Refining a helical minibinder against a polyketide cyclase family protein

The target belongs to the polyketide cyclase/dehydrase and lipid transport family. Its site is a largely hydrophobic surface of strands and helices, bordered by arginines.

Target sequence: MKFSTREDIEAPVDYVFGQVSDFGAFERQALRRGAEVRRVDSGPFKEGSSWDVAFKFRGKDRNMRANLEHLDAPNGFRIETVANGIDGLTQVDLVPLSPHRTRIAVSIDLTAKSLSARLLLQSLKLAKSNLTNRFKKRIADFSQDIEDRYRTGA

The starting binder has 67 residues in two helices: DEKEELREALEEAMDAIFDVLYFSLVFFLFLANPDDDDGDEKVEEVEEEMDEISDFLEDFIDDFVNQ

The predicted pose of the binder on its target:
Amino acid sequence: MKFSTREDIEAPVDYVFGQVSDFGAFERQALRRGAEVRRVDSGPFKEGSSWDVAFKFRGKDRNMRANLEHLDAPNGFRIETVANGIDGLTQVDLVPLSPHRTRIAVSIDLTAKSLSARLLLQSLKLAKSNLTNRFKKRIADFSQDIEDRYRTGA
Amino acid sequence: DEKEELREALEEAMDAIFDVLYFSLVFFLFLANPDDDDGDEKVEEVEEEMDEISDFLEDFIDDFVNQ
């Protein structure tokens, strides 16, 4: 089951890549919000870098591993998220349209690894258009935030 | 019993779907709002969507187990 969208950002590709690949900012915000985020590897973020993430949602403890499976600056990256019976793949691709304009393509792909997960993803497909529209709006807002940040003080 | 075991397996799978979806959606929110409280409202919107997905899947699980 896959959600995907594209947006054009009025900013150079290197700036956009710096914003979307700032994994330290992700870590800081996650910790601020009470998640436990632990790097498995050490040193600079690179292909093969991993996080163990623990957080609470609806009174339950949640745990997953996120893997930076692919990193190709300034063209994009891929993050694999692994939970029991489900794998997620988040992919970000950047294409320079001009020196000051970048296209971002974002996708989230859910793969069932158990029969129970397959049944639930099949049922969730009935709501896919709603989920896709919300996903598109979030990425549009995210893209606008990057553009605004570039415009006002990059 | 067999119905309870089936429900438990389906709820574990639902939890895993939530973990992957939640991480994937908040990843971009945290990048967009690295410094401030505006991110809290947007995270609440993601959590409301996750609650709606939960209700949808729980209804499916109930129907599937009790068919």

All structures here are computed rather than measured, as is every verdict on whether binding rises, falls or holds. Each candidate is compared with the parent, the best design so far. Replacements are always in the binder, and the residues they touch are the target's.

What follows from changing methionine 14 to alanine and lysine 42 to arginine? The methionine grazes Leu120; the lysine forms a salt bridge with Asp145.

Prediction: Computed binding goes up, and this becomes the parent. Both contacts persist, leaving the gain without an obvious explanation.

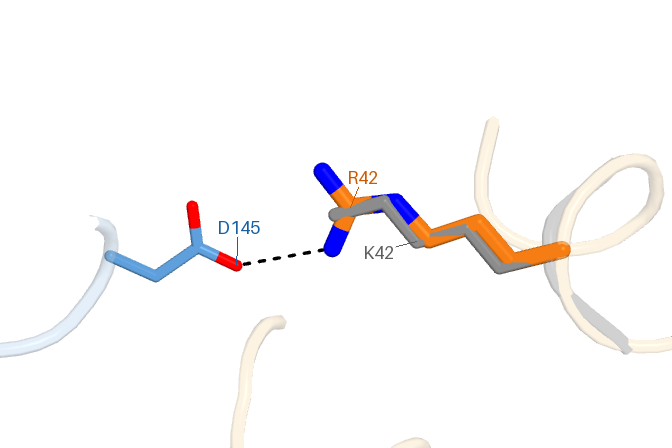
Lysine 42 (gray) to arginine (orange), with target Asp145 (blue). These views use one predicted model apiece and draw its polar contacts as dashes; the text counts only contacts that most of the models share.

What about serine 24 to threonine, leucine 25 to phenylalanine and valine 46 to isoleucine? The serine touches Ile108, the valine touches Arg138, and the leucine brushes both and Phe135.

Prediction: The candidate comes out behind. Binder Phe25 settles against Phe135 and the others keep their partners. The added bulk may disturb neighboring packing.

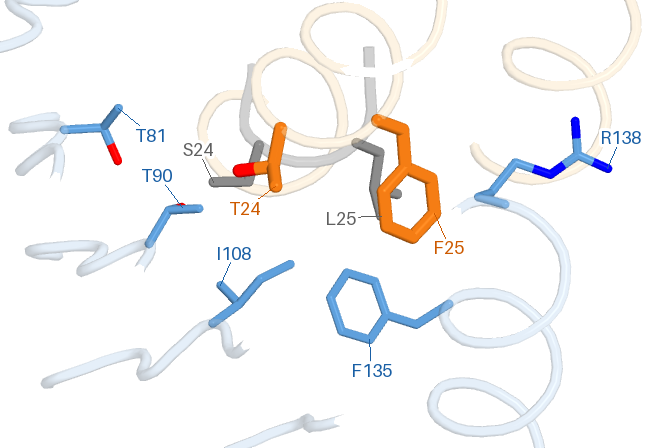
Leucine 25 to phenylalanine and serine 24 to threonine, with target Ile108 and Phe135.

How do valine 20 to isoleucine and aspartate 37 to glutamate fare? The valine rests on Thr81 and Leu110; the aspartate has no lasting partner.

Prediction: They score below the parent. Binder Ile20 leaves Thr81 and reaches Ala83, Ile86, Asp87 and Gly88, while position 37 stays free. Crowding against the strands is a possible cause.

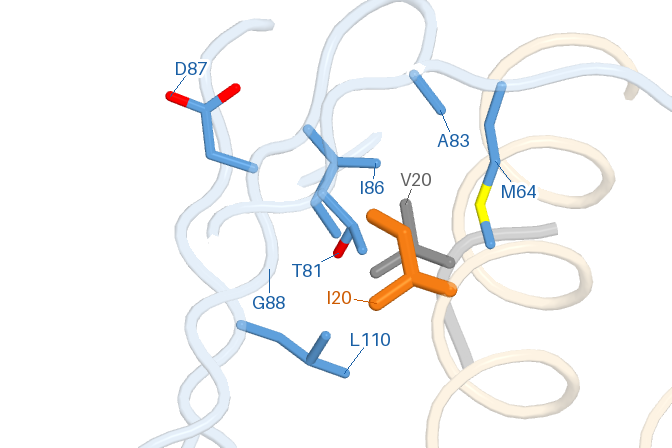
Valine 20 to isoleucine, with target Thr81, Ile86 and Leu110.

What happens with alanine 13 to glutamate and isoleucine 53 to valine? The alanine sits against Ser116 and Ala117, the isoleucine against Leu131.

Prediction: Computed binding holds level, and the parent stays. The glutamate hydrogen-bonds to Asn84, Ser114 and the Gly85 backbone, while the valine scarcely reaches Leu131. The effects may cancel.

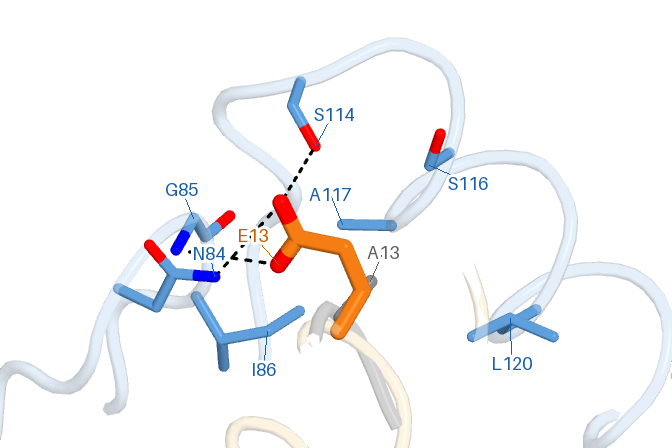
Alanine 13 to glutamate, with target Asn84, Gly85 and Ser114.

What of aspartate 37 to glutamine and aspartate 51 to lysine? Only the latter aspartate engages the target, touching Phe57 and pairing with Arg58.

Prediction: The calculation disfavors this candidate. The glutamine finds no partner, and the lysine lies against Arg58 without a salt bridge. Putting like charges together is the likely cost.

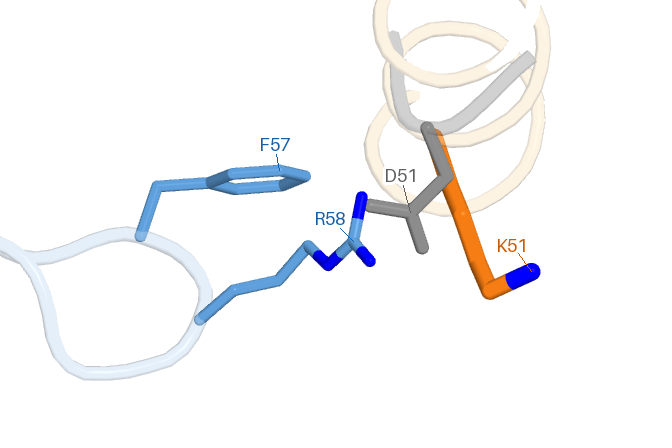
Aspartate 51 to lysine, with target Phe57 and Arg58.

How does the binder respond to phenylalanine 18 to valine, aspartate 19 to asparagine and proline 34 to asparagine? The phenylalanine touches Phe57 and Arg62, the aspartate pairs with Arg62, and the loop proline contacts Gln29.

Prediction: It comes out ahead and becomes the parent. The valine retains Phe57, binder Asn19 hydrogen-bonds to Arg62 and touches Met64, and binder Asn34 hydrogen-bonds to Asp145. The new loop contact may help, but no replacement can be credited alone.

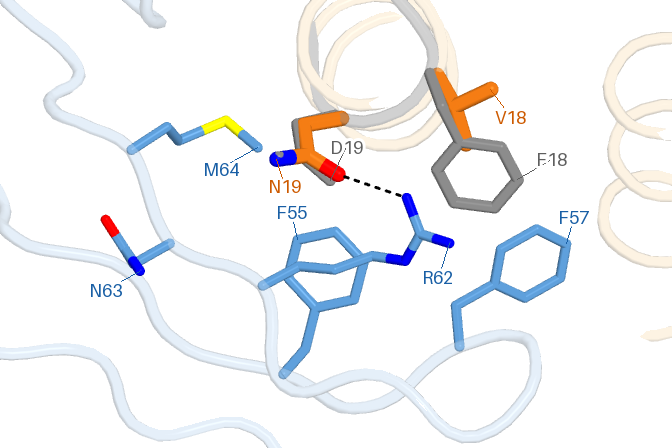
Aspartate 19 to asparagine and phenylalanine 18 to valine, with target Phe57, Arg62 and Met64.

What if leucine 25 to phenylalanine accompanies glutamate 48 to serine? The leucine skims Ile108, Phe135 and Arg138; the glutamate has no regular contact.

Prediction: The candidate scores about even and is not kept. The ring meets Ile108 and Phe135. Its apparent tolerance suggests that the earlier loss involved position 24 or 46.

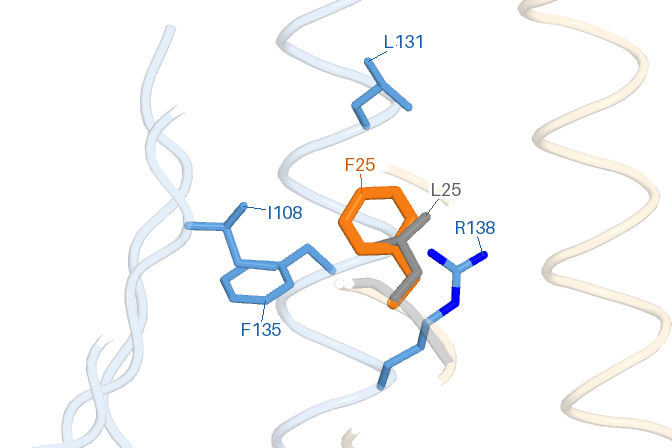
Leucine 25 to phenylalanine, with target Ile108 and Phe135.

What comes of alanine 13 to glutamate, phenylalanine 27 to tyrosine and aspartate 40 to serine? The alanine touches Ser116 and Ala117, the ring sits among target Phe23, Phe26, Phe77 and Ile79, and the aspartate pairs with Arg32 and Arg33.

Prediction: Computed binding goes down sharply. The glutamate keeps only Ala117, the tyrosine adds a hydrogen bond to the backbone of target Val20, and the serine loses the salt bridges. That lost charge pairing is a plausible cause.

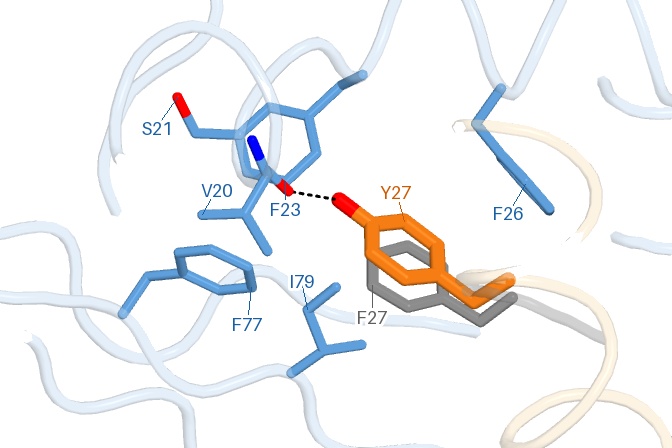
Phenylalanine 27 to tyrosine, with target Val20, Phe23, Phe26 and Phe77.

And asparagine 19 to aspartate, leucine 25 to phenylalanine and phenylalanine 27 to tyrosine? The asparagine hydrogen-bonds to Arg62, the leucine brushes Phe135, and the phenylalanine occupies the aromatic cluster.

Prediction: Computed binding is essentially unchanged, and the parent stands. The aspartate pairs with Arg62, binder Phe25 meets Arg134, Phe135 and Arg138, and the tyrosine repeats its hydrogen bond. Binder Tyr27 and Glu13 have each now appeared in a neutral candidate, pointing to position 40 for the preceding drop.

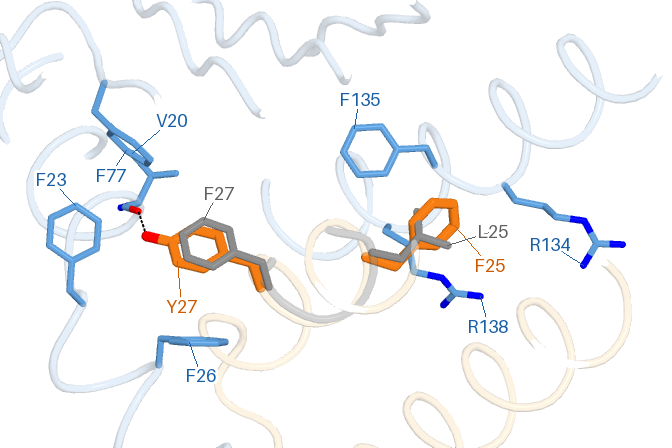
Phenylalanine 27 to tyrosine and leucine 25 to phenylalanine, with target Val20, Phe26 and Phe135.

What do alanine 32 to isoleucine and isoleucine 53 to lysine do? The alanine touches Phe142; the isoleucine lies against Leu124 and Leu131.

Prediction: The candidate falls far behind. Binder Ile32 additionally reaches Asp145, Ile146 and Arg149, while binder Asn34 loses its bond to Asp145. The lysine hydrogen-bonds to Asn130 but leaves Leu124. Charge beside leucines, a disturbed loop, or both could be responsible.

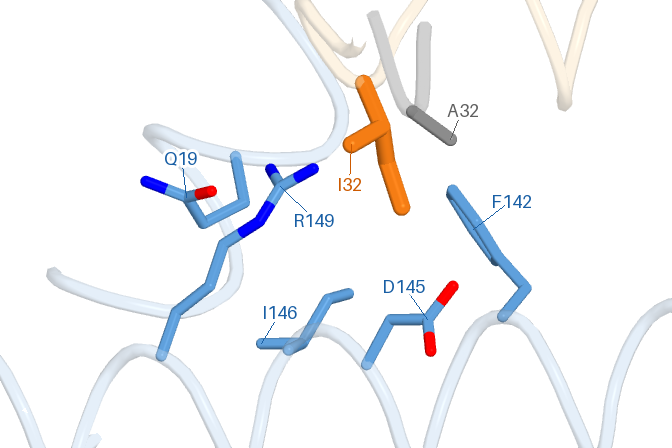
Alanine 32 to isoleucine, with target Phe142, Asp145 and Arg149.

How about tyrosine 22 to lysine, leucine 57 to phenylalanine and phenylalanine 64 to tyrosine? The tyrosine contacts Phe55 and Phe57, the leucine Leu120 and Leu124, and the phenylalanine Leu119.

Prediction: The calculation shows no clear preference, so the parent remains. All these contacts survive, the lysine's carbon chain perhaps standing in for the ring.

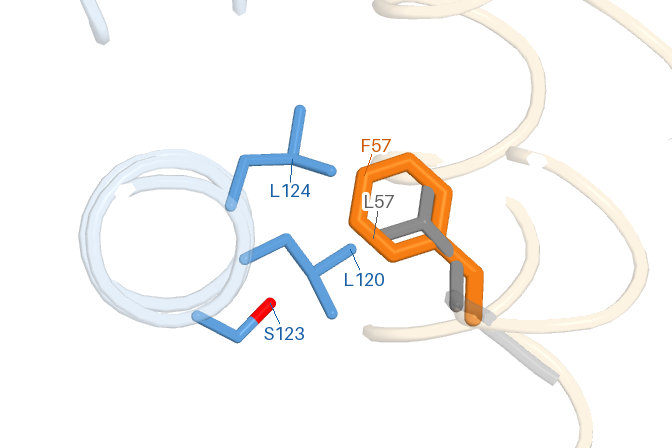
Leucine 57 to phenylalanine, with target Leu120 and Leu124.

What results from phenylalanine 30 to leucine, alanine 32 to glutamine and glutamate 52 to aspartate? The ring touches Phe26, Gln29, Ala30 and Arg33, the alanine meets Phe142, and the glutamate pairs with Arg134.

Prediction: This candidate roughly ties and is set aside. The leucine gives up Arg33, the aspartate loses Arg134, and the glutamine hydrogen-bonds to Asp145, possibly compensating. Position 32 apparently has room for more than alanine.

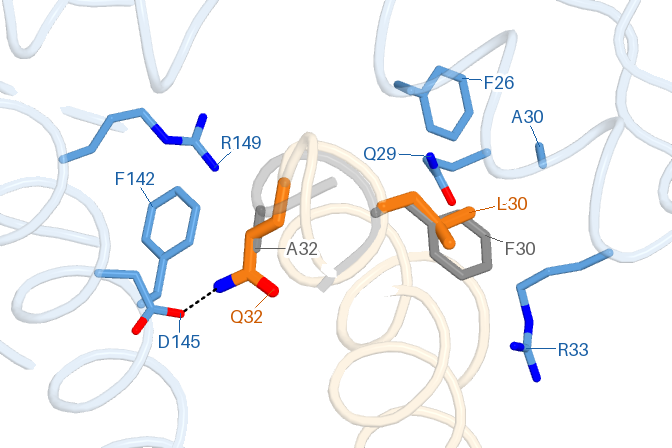
Phenylalanine 30 to leucine and alanine 32 to glutamine, with target Phe26, Arg33 and Asp145.

Where do asparagine 19 to tryptophan, glutamate 47 to tyrosine and aspartate 51 to tyrosine lead? The asparagine hydrogen-bonds to Arg62, both acids touch Phe57, and the aspartate pairs with Arg58.

Prediction: The calculation strongly disfavors them. The tryptophan lies against Val53, Phe55 and Met64, binder Tyr47 only grazes Arg33, and binder Tyr51 stays beside Arg58 without a salt bridge. Aromatic packing seems a poor substitute for polar side chains at Arg58 and Arg62.

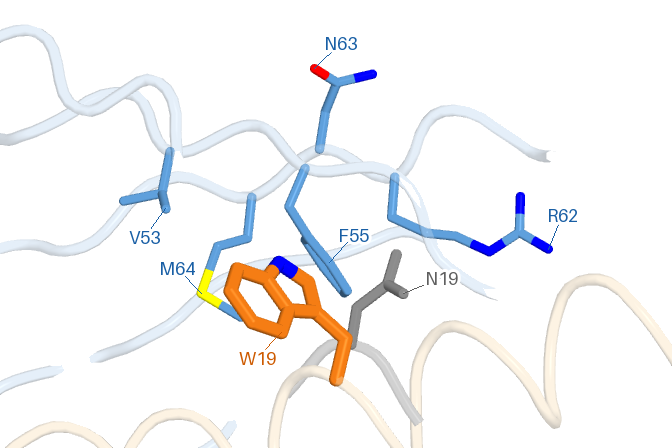
Asparagine 19 to tryptophan, with target Val53, Phe55, Arg62 and Met64.

What is the effect of leucine 31 to valine and leucine 57 to phenylalanine? The first leucine touches target Val20 and Phe142, the second Leu120 and Leu124.

Prediction: Computed binding hardly moves, and neither is kept. Both retain their partners and the valine adds Phe26, suggesting some latitude in hydrophobic size.

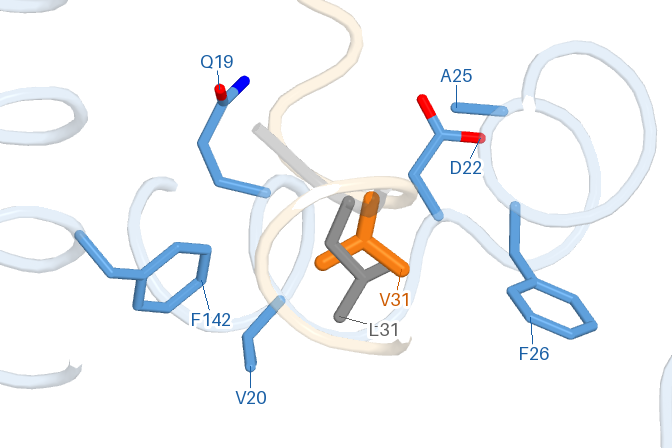
Leucine 31 to valine, with target Val20, Phe26 and Phe142.

How do glutamate 45 to alanine, phenylalanine 56 to tryptophan and glutamate 58 to aspartate compare? The first glutamate skims Arg138, the ring rests on Ser123 and Leu124, and the second glutamate pairs with Arg58.

Prediction: They score on a par with the parent, which stays. The alanine still skims Arg138 and the aspartate preserves the salt bridge. The tryptophan hydrogen-bonds to Ser123 and adds Leu126 and Ala127, with no evident benefit.

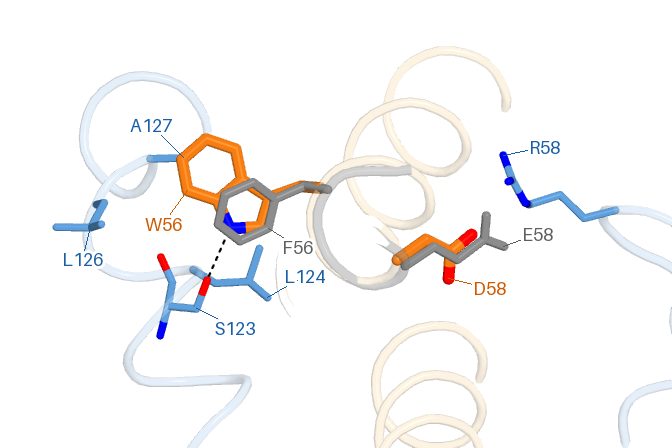
Phenylalanine 56 to tryptophan and glutamate 58 to aspartate, with target Arg58, Ser123 and Leu124.

What about phenylalanine 28 to threonine and valine 43 to aspartate? The ring sits among Thr90, Val92, Val106, Ile139 and Phe142; the valine touches Arg33.

Prediction: Computed binding goes down. The aspartate gains a salt bridge with Arg33, but the threonine only brushes Thr90. The emptied hydrophobic pocket probably outweighs the new pairing.

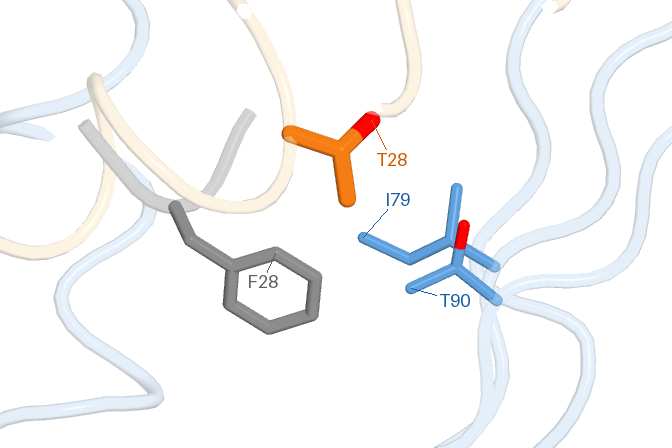
Phenylalanine 28 to threonine, the old binder overlaid on the new pose, with target Ile79 and Thr90.

The best design carries methionine 14 to alanine, phenylalanine 18 to valine, aspartate 19 to asparagine, proline 34 to asparagine and lysine 42 to arginine. It comes out far ahead of the start in the prediction, with a confidently modelled interface.

Final sequence: DEKEELREALEEAADAIVNVLYFSLVFFLFLANNDDDDGDERVEEVEEEMDEISDFLEDFIDDFVNQ

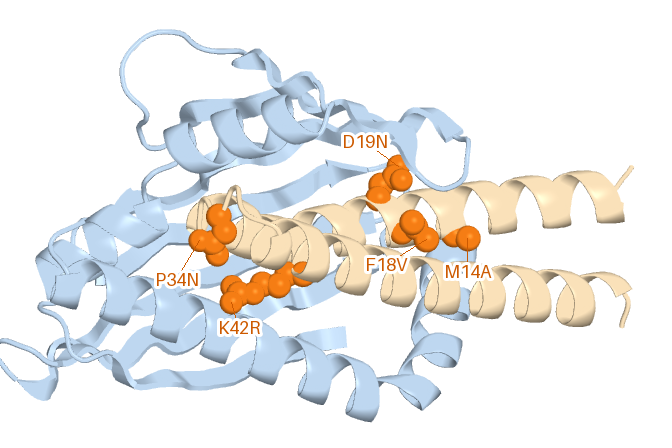
The final complex, target pale blue and binder pale orange, with side chains that differ from the start as orange spheres.

The predictions favor a hydrophobic core with a polar, largely acidic border. On the binder's first helix, position 27 suits an aromatic ring and position 28 a large hydrophobe. On the second, nonpolar or aromatic residues at 53, 56, 57, 60 and 64 cover the target's leucines from Leu119 to Leu131.

Around that core, the calculation prefers acids at binder position 40, facing Arg32 and Arg33, and at 51, facing Arg58. Asparagine or aspartate at 19 suits Arg62, while binder Asn34 and Arg42 engage Asp145.

Because replacements come in groups, the cautions are inferences: avoid removing the acids at 40 and 51, shrinking 28, enlarging 19 or 20, or combining lysine at 53 with isoleucine at 32. Extra contacts alone do not reliably raise predicted binding.